# Mutating a nanobody against GTP cyclohydrolase 1

The target is GTP cyclohydrolase 1 from Clostridium perfringens: MIDKDKIREGMKLILEAIGEDINREGLIETPDRIARMYEEIFSGIGMNAKEHLSKTFEVHSNDLVLEKDITFYSMCEHHLVPFYGKVHIAYIPNGRVVGLSKLARCVEVYSKKPQLQERLTTEIADSIMEYLDAQGVMVVVEGEHMCMTMRGVRKPGAKTVTTTYRGKFLEDESLKNDVFRMISM

The starting nanobody, numbered sequentially rather than by an antibody scheme: QVQLVETGGGLVQPGGSLRLSCTASGFAIDSAAMNWVRQAPGKGLEWLSRIGGTTGNTKYADSVKGRFTISRDNAKNTLYLQMNSLQPDDTAVYFCARQIYIPGTGYYEIDSWGQGTQVTVSS

This is the structural model for those sequences.
């Protein structure tokens, strides 16, 4: 459970430390607004996607399923600034599939906490292997990191791509290539 | 602390039926895929059937399809194998086995076995 009182007090200290007047009209409610925002954007702490991935439907064929362009927003654990972009999920079913909204919910669970893009990528893949009993999973994340666009290097539009593979995708390069072609369509 | 204990084996005449039970402790039976495997005298292990953890999806080896049924009762934390139309070549020690996915490995693995229960089909 997120402690909003501690968040409010911490934010007052941060604002004072950067030299701001915490009582000016634009900032007087800011600590409370941030406390409420953090409750939403860190709602994935301690959570997994088991319940989201448990509502499944029987299928006649185990043909590859791709859901591409799932929007995600997360917070980089190094600086607590945003990174965001797209997740593409391919899996090979094992007799059952999940609704497309549930894959997006899986991404949300693992995004709504302090993260690394590499860990986000692997947690999504491992969750689908574990809870959907998939024969294979491939996850591709394209992220834009605000620490690169807002500070330091200032490379607007730069994207970091991470990929991970499980099961059948570890053994069959043609499957990986098929998915990359499908993502580009 | 993970334990699997098979019961329900015994002597049965050809054409008969038995139901095997596998009681689990240390984990919830539906948190992992569960398997039945048998070993006939002097033979290697033969996989028979699997039930998926979260999904509950079932699969069978061709040698037992139509005759054996895997099921579970989550409230009793118990896996079952209903065996019908038994024949002498079904004589074996029957094991249940837990199959889990360890994050990061990329593959599913069997991490726990029961001690087995003897089934003998003989007139």
């Amino acid at each position: 459970m997120i402690d909003k009182d501690k968040i409010r007090e911490g934010m007052k200290l941060i604002l004072e430390a950067i030299g701001e007047d915490i009582n000016r009209e634009g900032l007087i409610e800011t600590p409370d607004r941030i406390a409420r925002m953090y409750e939403e954007i860190f709602s994935g702490i301690g959570m997994n996607a088991k319940e989201h991935l448990s509502k499944t439907f029987e299928v006649h064929s185990n043909d590859l399923v791709l859901e591409k362009d799932i929007t995600f927003y997360s917070m980089c654990e190094h600086h607590l600034v945003p990174f965001y972009g797209k997740v593409h999920i391919a899996y090979i079913p094992n007799g059952r599939v999940v609704g497309l909204s549930k894959l997006a919910r899986c991404v949300e669970v693992y995004s709504k906490k302090p993260q690394l893009q590499e860990r986000l990528t692997t947690e999504i893949a491992d969750s689908i292997m574990e809870y959907l009993d998939a024969q294979g999973v491939m996850v591709v994340v394209e992220g834009e990191h605000m620490c690169m666009t807002m500070r330091g290097v200032r490379k607007p539009g730069a994207k970091t791509v991470t990929t991970t593979y499980r099961g059948k995708f570890l053994e069959d390069e043609s499957l990986k290539n098929d998915v990359f072609r499908m993502i580009s369509m | 602390q993970v334990q699997l204990v098979e019961t329900g084996g015994g002597l049965v005449q050809p054409g008969g039926s038995l139901r095997l039970s596998c009681t689990a402790s240390g984990f919830a039976i539906d948190s992992a895929a569960m398997n039945w495997v048998r070993q006939a005298p002097g033979k290697g292990l033969e996989w028979l059937s699997r039930i998926g953890g979260t999904t509950g999806n079932t699969k069978y080896a061709d040698s037992v399809k139509g005759r054996f049924t895997i099921s579970r009762d989550n409230a009793k934390n118990t896996l079952y194998l209903q065996m019908n139309s038994l024949q002498p070549d079904d004589t074996a020690v029957y094991f249940c086995a837990r199959q889990i996915y360890i994050p990061g490995t990329g593959y599913y693995e069997i991490d726990s076995w029961g001690q087995g229960t003897q089934v003998t089909v003989s007139s």

All structures and binding outcomes here are predictions, with no measurements behind them.

## Variant 1: T55H and G104K

Predicted engagement of the target strengthens with T55H and G104K, and this variant becomes the current lead. In CDR2, Thr55 rests against target Leu132. The larger histidine keeps that contact, reaches target Ser54 and Thr56, and hydrogen-bonds to the Tyr131 backbone, although neighboring binder Thr54 loses its packing.

In CDR3, Lys104 gives up the glycine's backbone hydrogen bond to target Asp126 and finds no stable partner. Binder Tyr108 also trades a backbone partner, target Ala134, for Glu130. The histidine offers the more obvious explanation, but the pair cannot be separated.

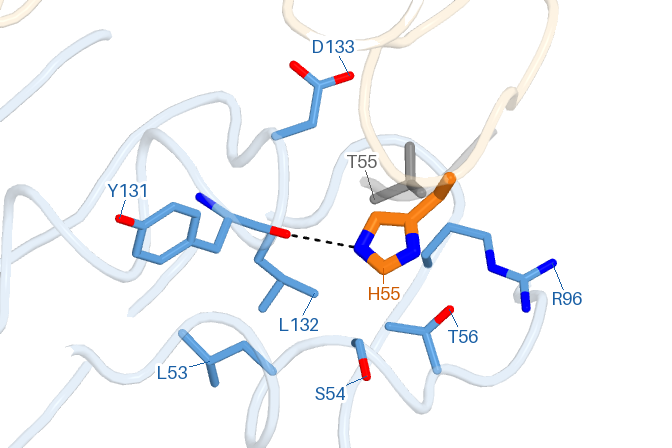
T55H, with the old side chain in gray, the new one in orange, and target residues including Ser54, Thr56, Tyr131 and Leu132 in blue. Throughout, dashed lines are the polar contacts of just the one model drawn; the description keeps to bonds found in a majority of the models.

## Variant 2: P103Y and G106E

In this model, P103Y with G106E leaves the nanobody far worse at binding than the current lead. In the lead, Pro103 sits against target Asp126, and Gly106 pairs backbone to backbone with target Gly167. The variant has no reliable docked structure. Proline restricts a backbone and glycine permits unusual turns, so replacing both may disturb the shape of CDR3.

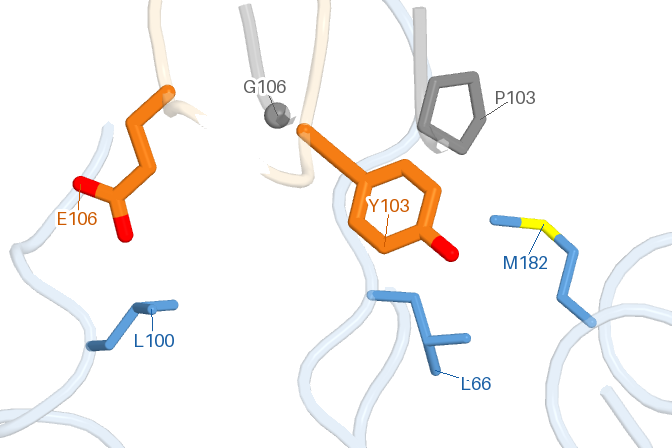
P103Y and G106E near target Leu66, Leu100 and Met182, with the old binder superimposed on the new pose.

## Variant 3: G52A and H55T

Carrying G52A and H55T, the binder roughly matches the current lead in predicted binding, so the lead stays. Ala52 packs against target Asp133, which glycine only grazes. Thr55 loses the histidine's bond to target Tyr131 but contacts Arg96 and Leu132, while binder Thr54 settles against target Lys50, Ser54 and Tyr131. The gains and losses plausibly cancel.

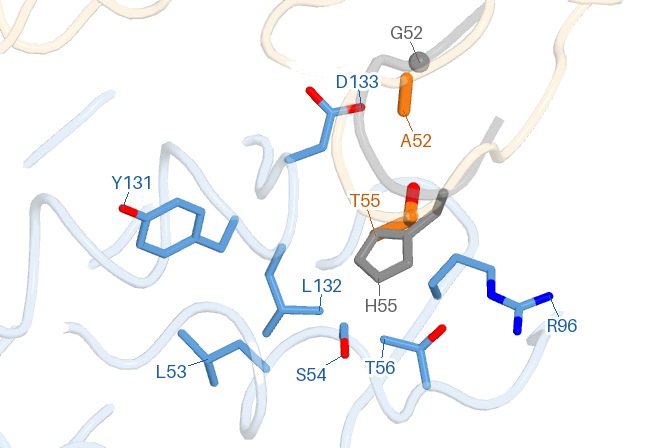
G52A and H55T among target Ser54, Arg96, Tyr131, Leu132 and Asp133.

## Variant 4: Y101H and G106Y

With Y101H and G106Y, the binder is predicted to be far looser than the current lead. Tyr101 normally hydrogen-bonds to target Asp126 and Arg166 while lying across helical Asp126, Met129 and Glu130. A shorter histidine may not span those partners, and Tyr106 may strain the loop. The resulting pose is too uncertain to show which matters.

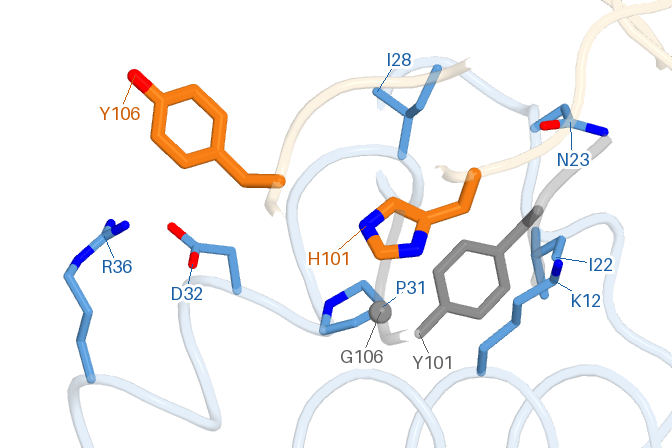
Y101H and G106Y near target Ile22, Ile28 and Arg36, with the old binder overlaid on the new pose.

## Variant 5: R50N and Y108K

The calculations indicate that R50N with Y108K strongly disfavors complex formation relative to the current lead. Binder Arg50 forms a salt bridge with target Asp133, whereas Asn50 holds no lasting contact. Lys108 makes its own bridge to Asp133 but drops the tyrosine's bonds to the target backbone at Met129 and Glu130. Binder His55 and Asn57 lose hydrogen bonds too. Supplying the positive charge from CDR3 apparently does not make up for a loosened CDR2.

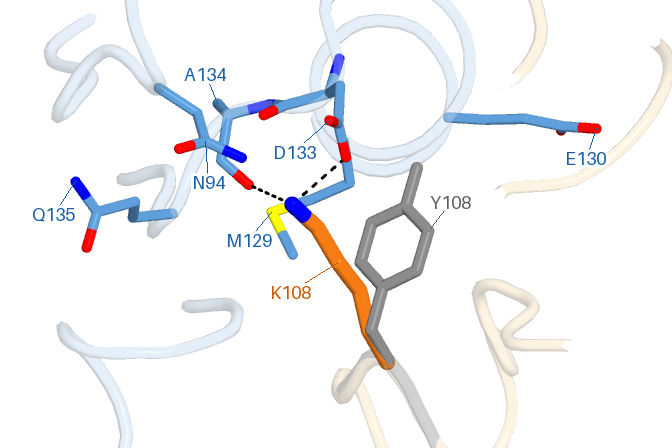
Y108K beside target Met129, Glu130, Asp133 and Ala134.

## Variant 6: G53Y and H55T

Modelled engagement falls below the current lead's with G53Y and H55T. Gly53 has no regular partner, while Tyr53 hydrogen-bonds to target Glu130 and packs against it and Tyr131. Binder Thr54 gains packing as well, but Thr55 only brushes the surface that histidine holds. The new contacts may come at the cost of seating position 55 poorly.

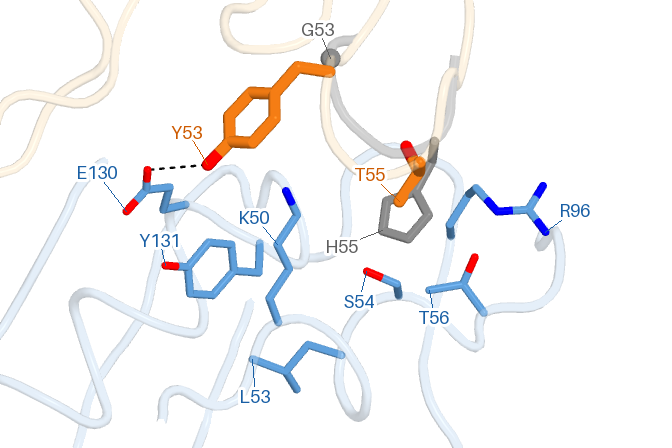
G53Y and H55T with target Thr56, Arg96, Glu130 and Tyr131.

## Variant 7: Y107I and Y108F

In this model, Y107I and Y108F leave binding about level with the current lead, and neither is kept. Tyr107 lies against target Gly167, Leu170 and Glu171 and hydrogen-bonds to the glutamate; isoleucine hardly reaches this patch. Phe108 loses the tyrosine's hydrogen bonds but still covers target Met129 and Asp133. The contacts do not explain why these losses cost so little.

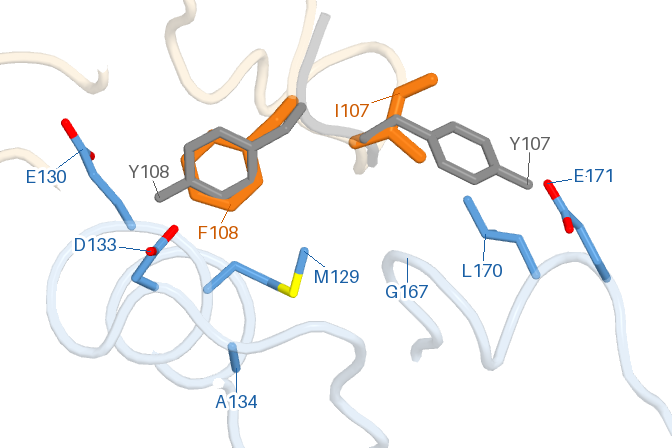
Y107I and Y108F facing target Met129, Asp133, Gly167, Leu170 and Glu171.

## Variant 8: G106Y and Y108N

The binder carrying G106Y and Y108N underperforms the current lead in predicted binding. Tyr106 preserves the backbone bond to target Gly167 and adds packing against Arg166 and Leu170, so a large residue can fit here. Asn108, however, exchanges the ring's contacts for a bond to the target Ala134 backbone, and binder His55 and Asn57 lose hydrogen bonds. Removing the ring from target Met129 is a plausible cause, though Tyr106 may contribute.

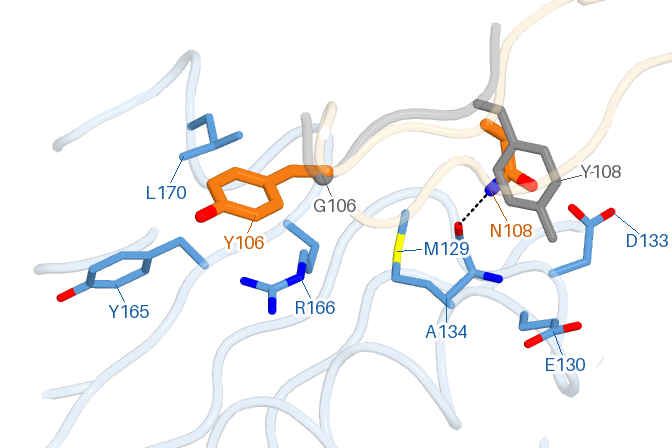
G106Y and Y108N alongside target Met129, Ala134, Arg166 and Leu170.

## Variant 9: P103W and G106W

P103W plus G106W gives a binder expected to be much looser than the current lead. Bulky indoles replace the compact residues that meet target Asp126 and Gly167, and no dependable pose emerges. Crowding or a changed CDR3 conformation could account for that.

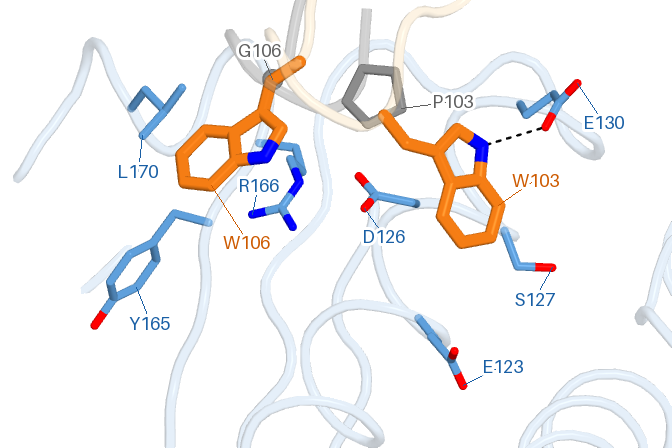
P103W and G106W with target Asp126, Arg166 and Leu170.

## Variant 10: T105L and G106W

By calculation, T105L with G106W makes complex formation far less favorable than for the current lead. Thr105 only skims target Leu170, so it has little direct contact to lose, whereas Gly106 bonds to the target backbone. The new contacts cannot be trusted. Two larger side chains in succession may be more than this stretch of loop accommodates.

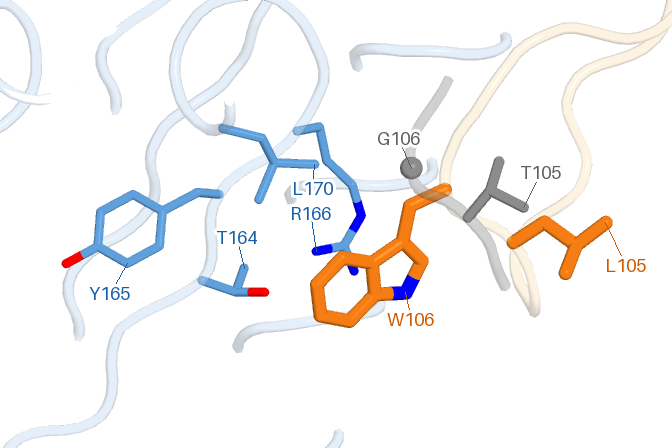
T105L and G106W near target Tyr165, Arg166 and Leu170.

## Variant 11: R50L and Y108K

Predicted engagement drops sharply from the current lead with R50L and Y108K. Leucine cannot reproduce the arginine's salt bridge to target Asp133, and lysine removes the ring lying on target Met129. The model cannot place this binder with confidence. As in variant 5, both positions change together, so their individual costs are unknown.

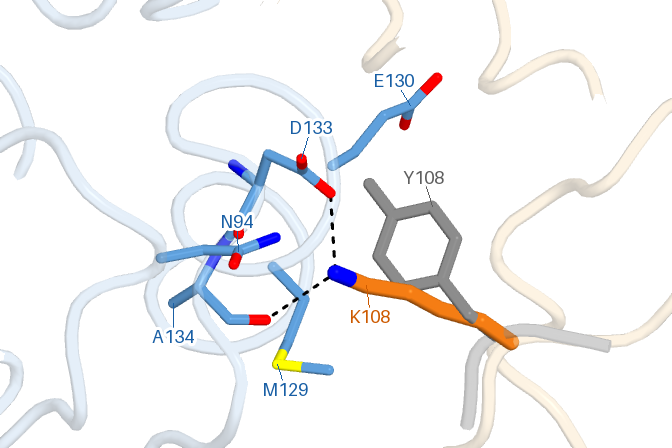
Y108K with target Asn94, Met129 and Asp133.

## Variant 12: I102S and Y108F

In this model, I102S and Y108F make the nanobody better at binding, and both carry forward into the current lead. Neither isoleucine nor serine at 102 holds a persistent target contact. Phe108 retains the packing against target Met129 and Asp133 while losing the bonds to the Met129 and Glu130 backbone. These contacts do not explain the gain. Serine might alter the loop's conformation, or phenylalanine might be cheaper to bury than tyrosine.

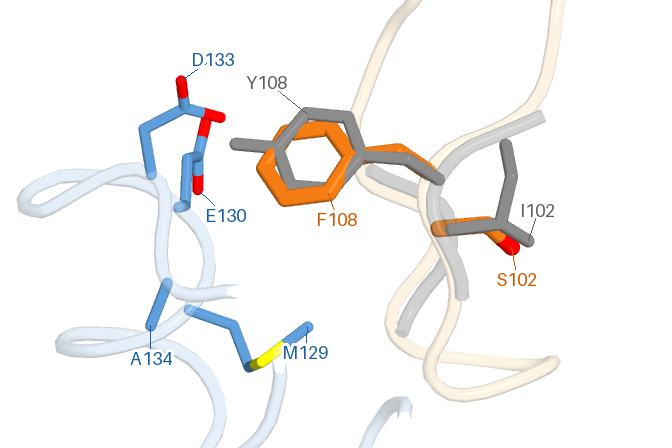
I102S and Y108F with target Met129, Glu130, Asp133 and Ala134.

## Variant 13: G53A and T54V

With G53A and T54V, the binder about equals the current lead in computed binding and does not replace it. Position 53 remains without a steady partner, and Val54, like the similarly shaped threonine, just grazes target Lys50. Binder His55 swaps its hydrogen bonds with target Thr56 and Tyr131 for one to the Ser54 backbone. Small changes at these lightly engaged positions seem tolerated.

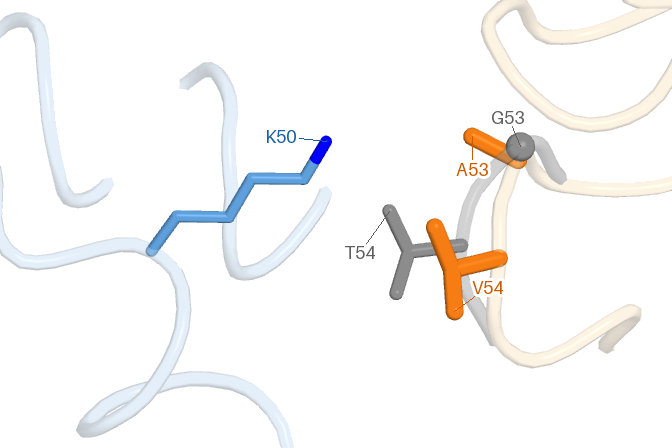
G53A and T54V near target Lys50.

## Variant 14: H55T and F108Y

H55T with F108Y is predicted to bind on par with the current lead, which stays. Thr55 exchanges the histidine's broader contacts and hydrogen bonds for packing against target Leu132, while binder Thr54 and Asn57 pick up target Tyr131 and Gly95, respectively. Tyr108 restores bonds to the target backbone at Met129 and Glu130. The interface appears to be rearranged with little net effect.

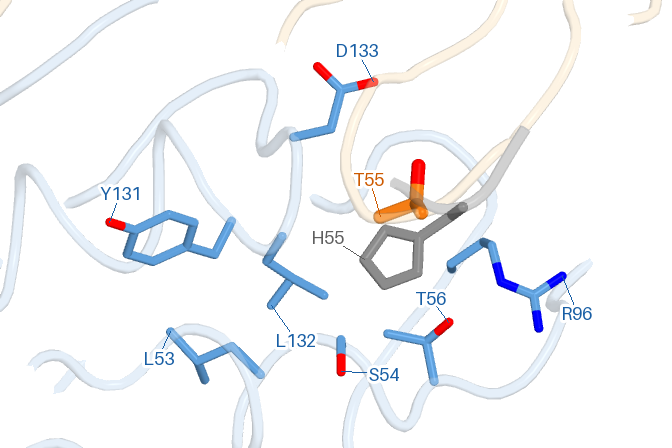
H55T among target Ser54, Thr56, Arg96, Tyr131 and Leu132.

## Variant 15: G52A and H55T

The calculations indicate that G52A and H55T favor complex formation, making this variant the current lead. The alanine's methyl turns a glancing contact with target Asp133 into packing. Thr55 gives up the histidine's hydrogen bonds and rests on target Leu132, while binder Thr54 gains packing against target Tyr131, and binder Lys59 against target Asn94.

The same pair is neutral in variant 3, which lacks I102S and Y108F. That suggests the fit of CDR2 depends on CDR3, perhaps because positions 52 and 108 both touch target Asp133.

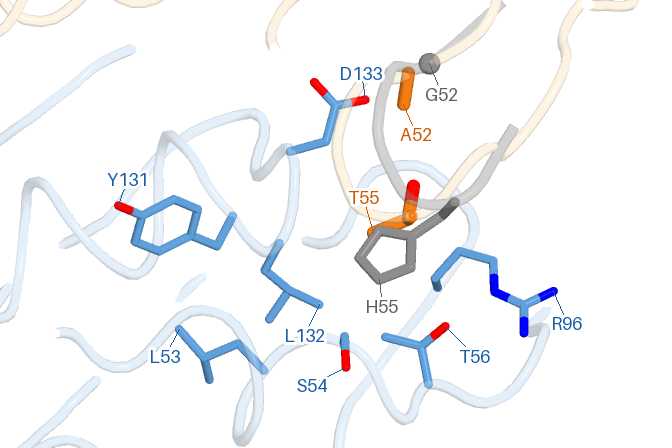
G52A and H55T beside target Tyr131, Leu132 and Asp133.

## Variant 16: T54D and Y107I

Computed engagement falls far below the current lead's with T54D and Y107I. Binder Thr54 packs against target Lys50, Ser54 and Tyr131, and binder Tyr107 holds the patch around target Glu171. No credible pose remains after mutation. Since Y107I is tolerated in variant 7, partly burying a charged aspartate is a reasonable suspect, although the background differs.

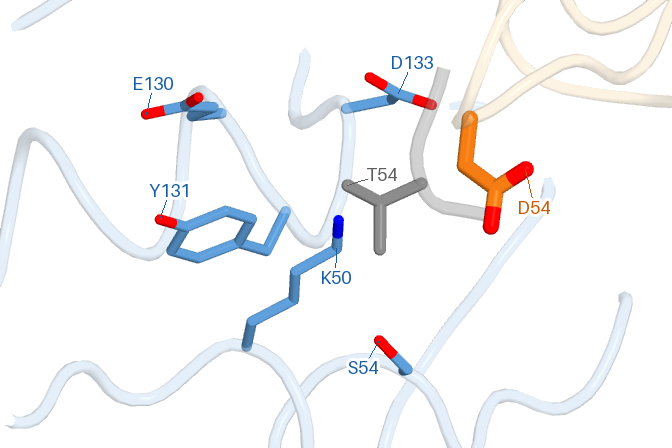
T54D with target Lys50, Ser54, Glu130 and Tyr131.

## Variant 17: T54P and G106T

In this model, T54P and G106T leave the nanobody worse at binding than the current lead. Pro54 keeps target Lys50 and Tyr131 but loses target Ser54. Thr106 touches target Arg166 but lacks the backbone bond to Gly167, and binder Pro103, Tyr107 and Lys59 shed packing contacts. A branched side chain may distort CDR3, though the proline could share the blame.

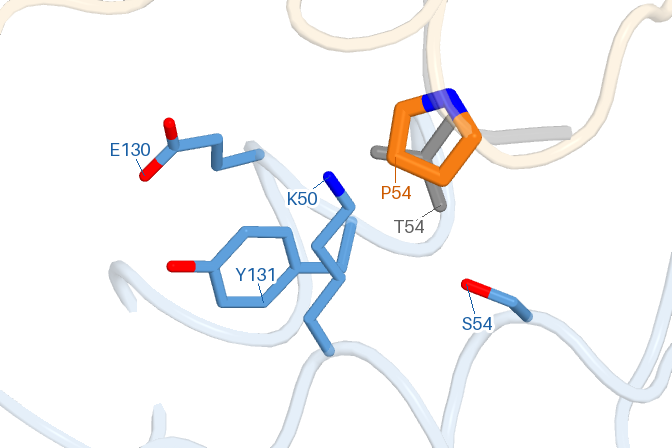
T54P next to target Lys50, Ser54 and Tyr131.

## Variant 18: T54V and F108Y

Carrying T54V and F108Y, the binder roughly matches the current lead in predicted binding, and neither mutation is kept. Val54 preserves the packing against target Lys50, Ser54 and Tyr131, suggesting that shape matters more here than threonine's hydroxyl. Tyr108 adds hydrogen bonds to target Asp133 and the Met129 and Glu130 backbone without evident benefit.

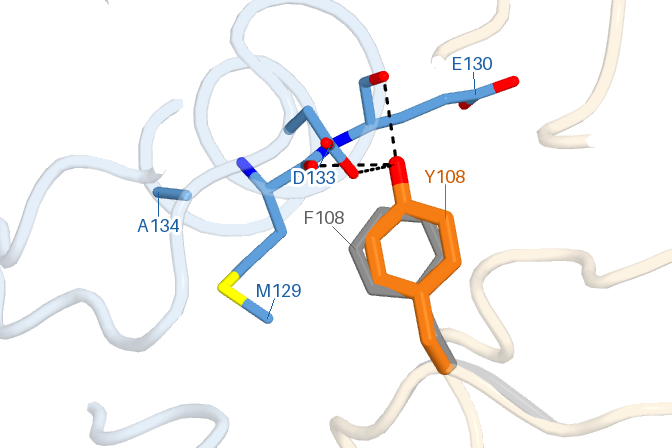
F108Y against target Met129, Glu130 and Asp133.

## What this target wants from a binder

The best design is variant 15, which carries G52A, I102S, G104K and Y108F and is predicted to bind far better than the start, with a confidently modelled interface.

Its sequence: QVQLVETGGGLVQPGGSLRLSCTASGFAIDSAAMNWVRQAPGKGLEWLSRIAGTTGNTKYADSVKGRFTISRDNAKNTLYLQMNSLQPDDTAVYFCARQIYSPKTGYFEIDSWGQGTQVTVSS

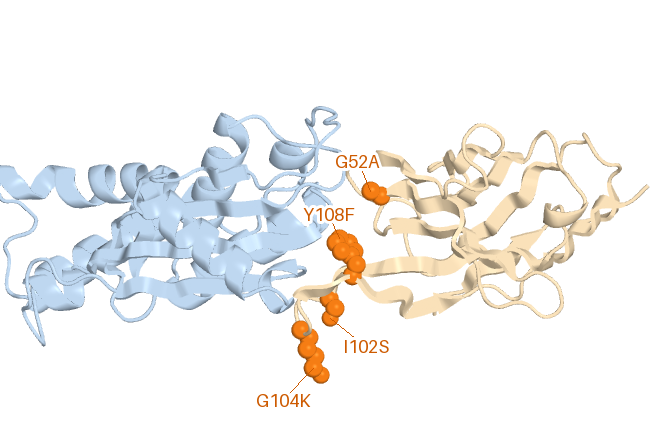
The final complex, with the target in pale blue, the binder in pale orange, and side chains that differ from the start as orange spheres.

In CDR2, the predictions favor Arg50 for the salt bridge to target Asp133, with a small Ala52 packed against the same residue. Position 54 suits a compact, uncharged threonine or valine. Position 55 accepts threonine or histidine, with threonine accompanying Ala52 in the best design. Binder Asn57 and Lys59 hydrogen-bond to target Asn94, though neither is varied.

In CDR3, they favor Tyr101 bridging target Asp126 and Arg166, Pro103 against Asp126, and Gly106 paired with the target Gly167 backbone. Position 108 does best with an aromatic ring over target Met129 and Asp133, and its hydroxyl seems optional. Tyr107 covers target Leu170 and Glu171, although one background tolerates isoleucine there.

The predictions argue against replacing Arg50, Tyr101, Pro103 or Gly106, removing the ring at 108, adding bulk at 53, or putting aspartate or proline at 54. Each of these cautions comes from paired mutations, so the cost of any single change remains an inference.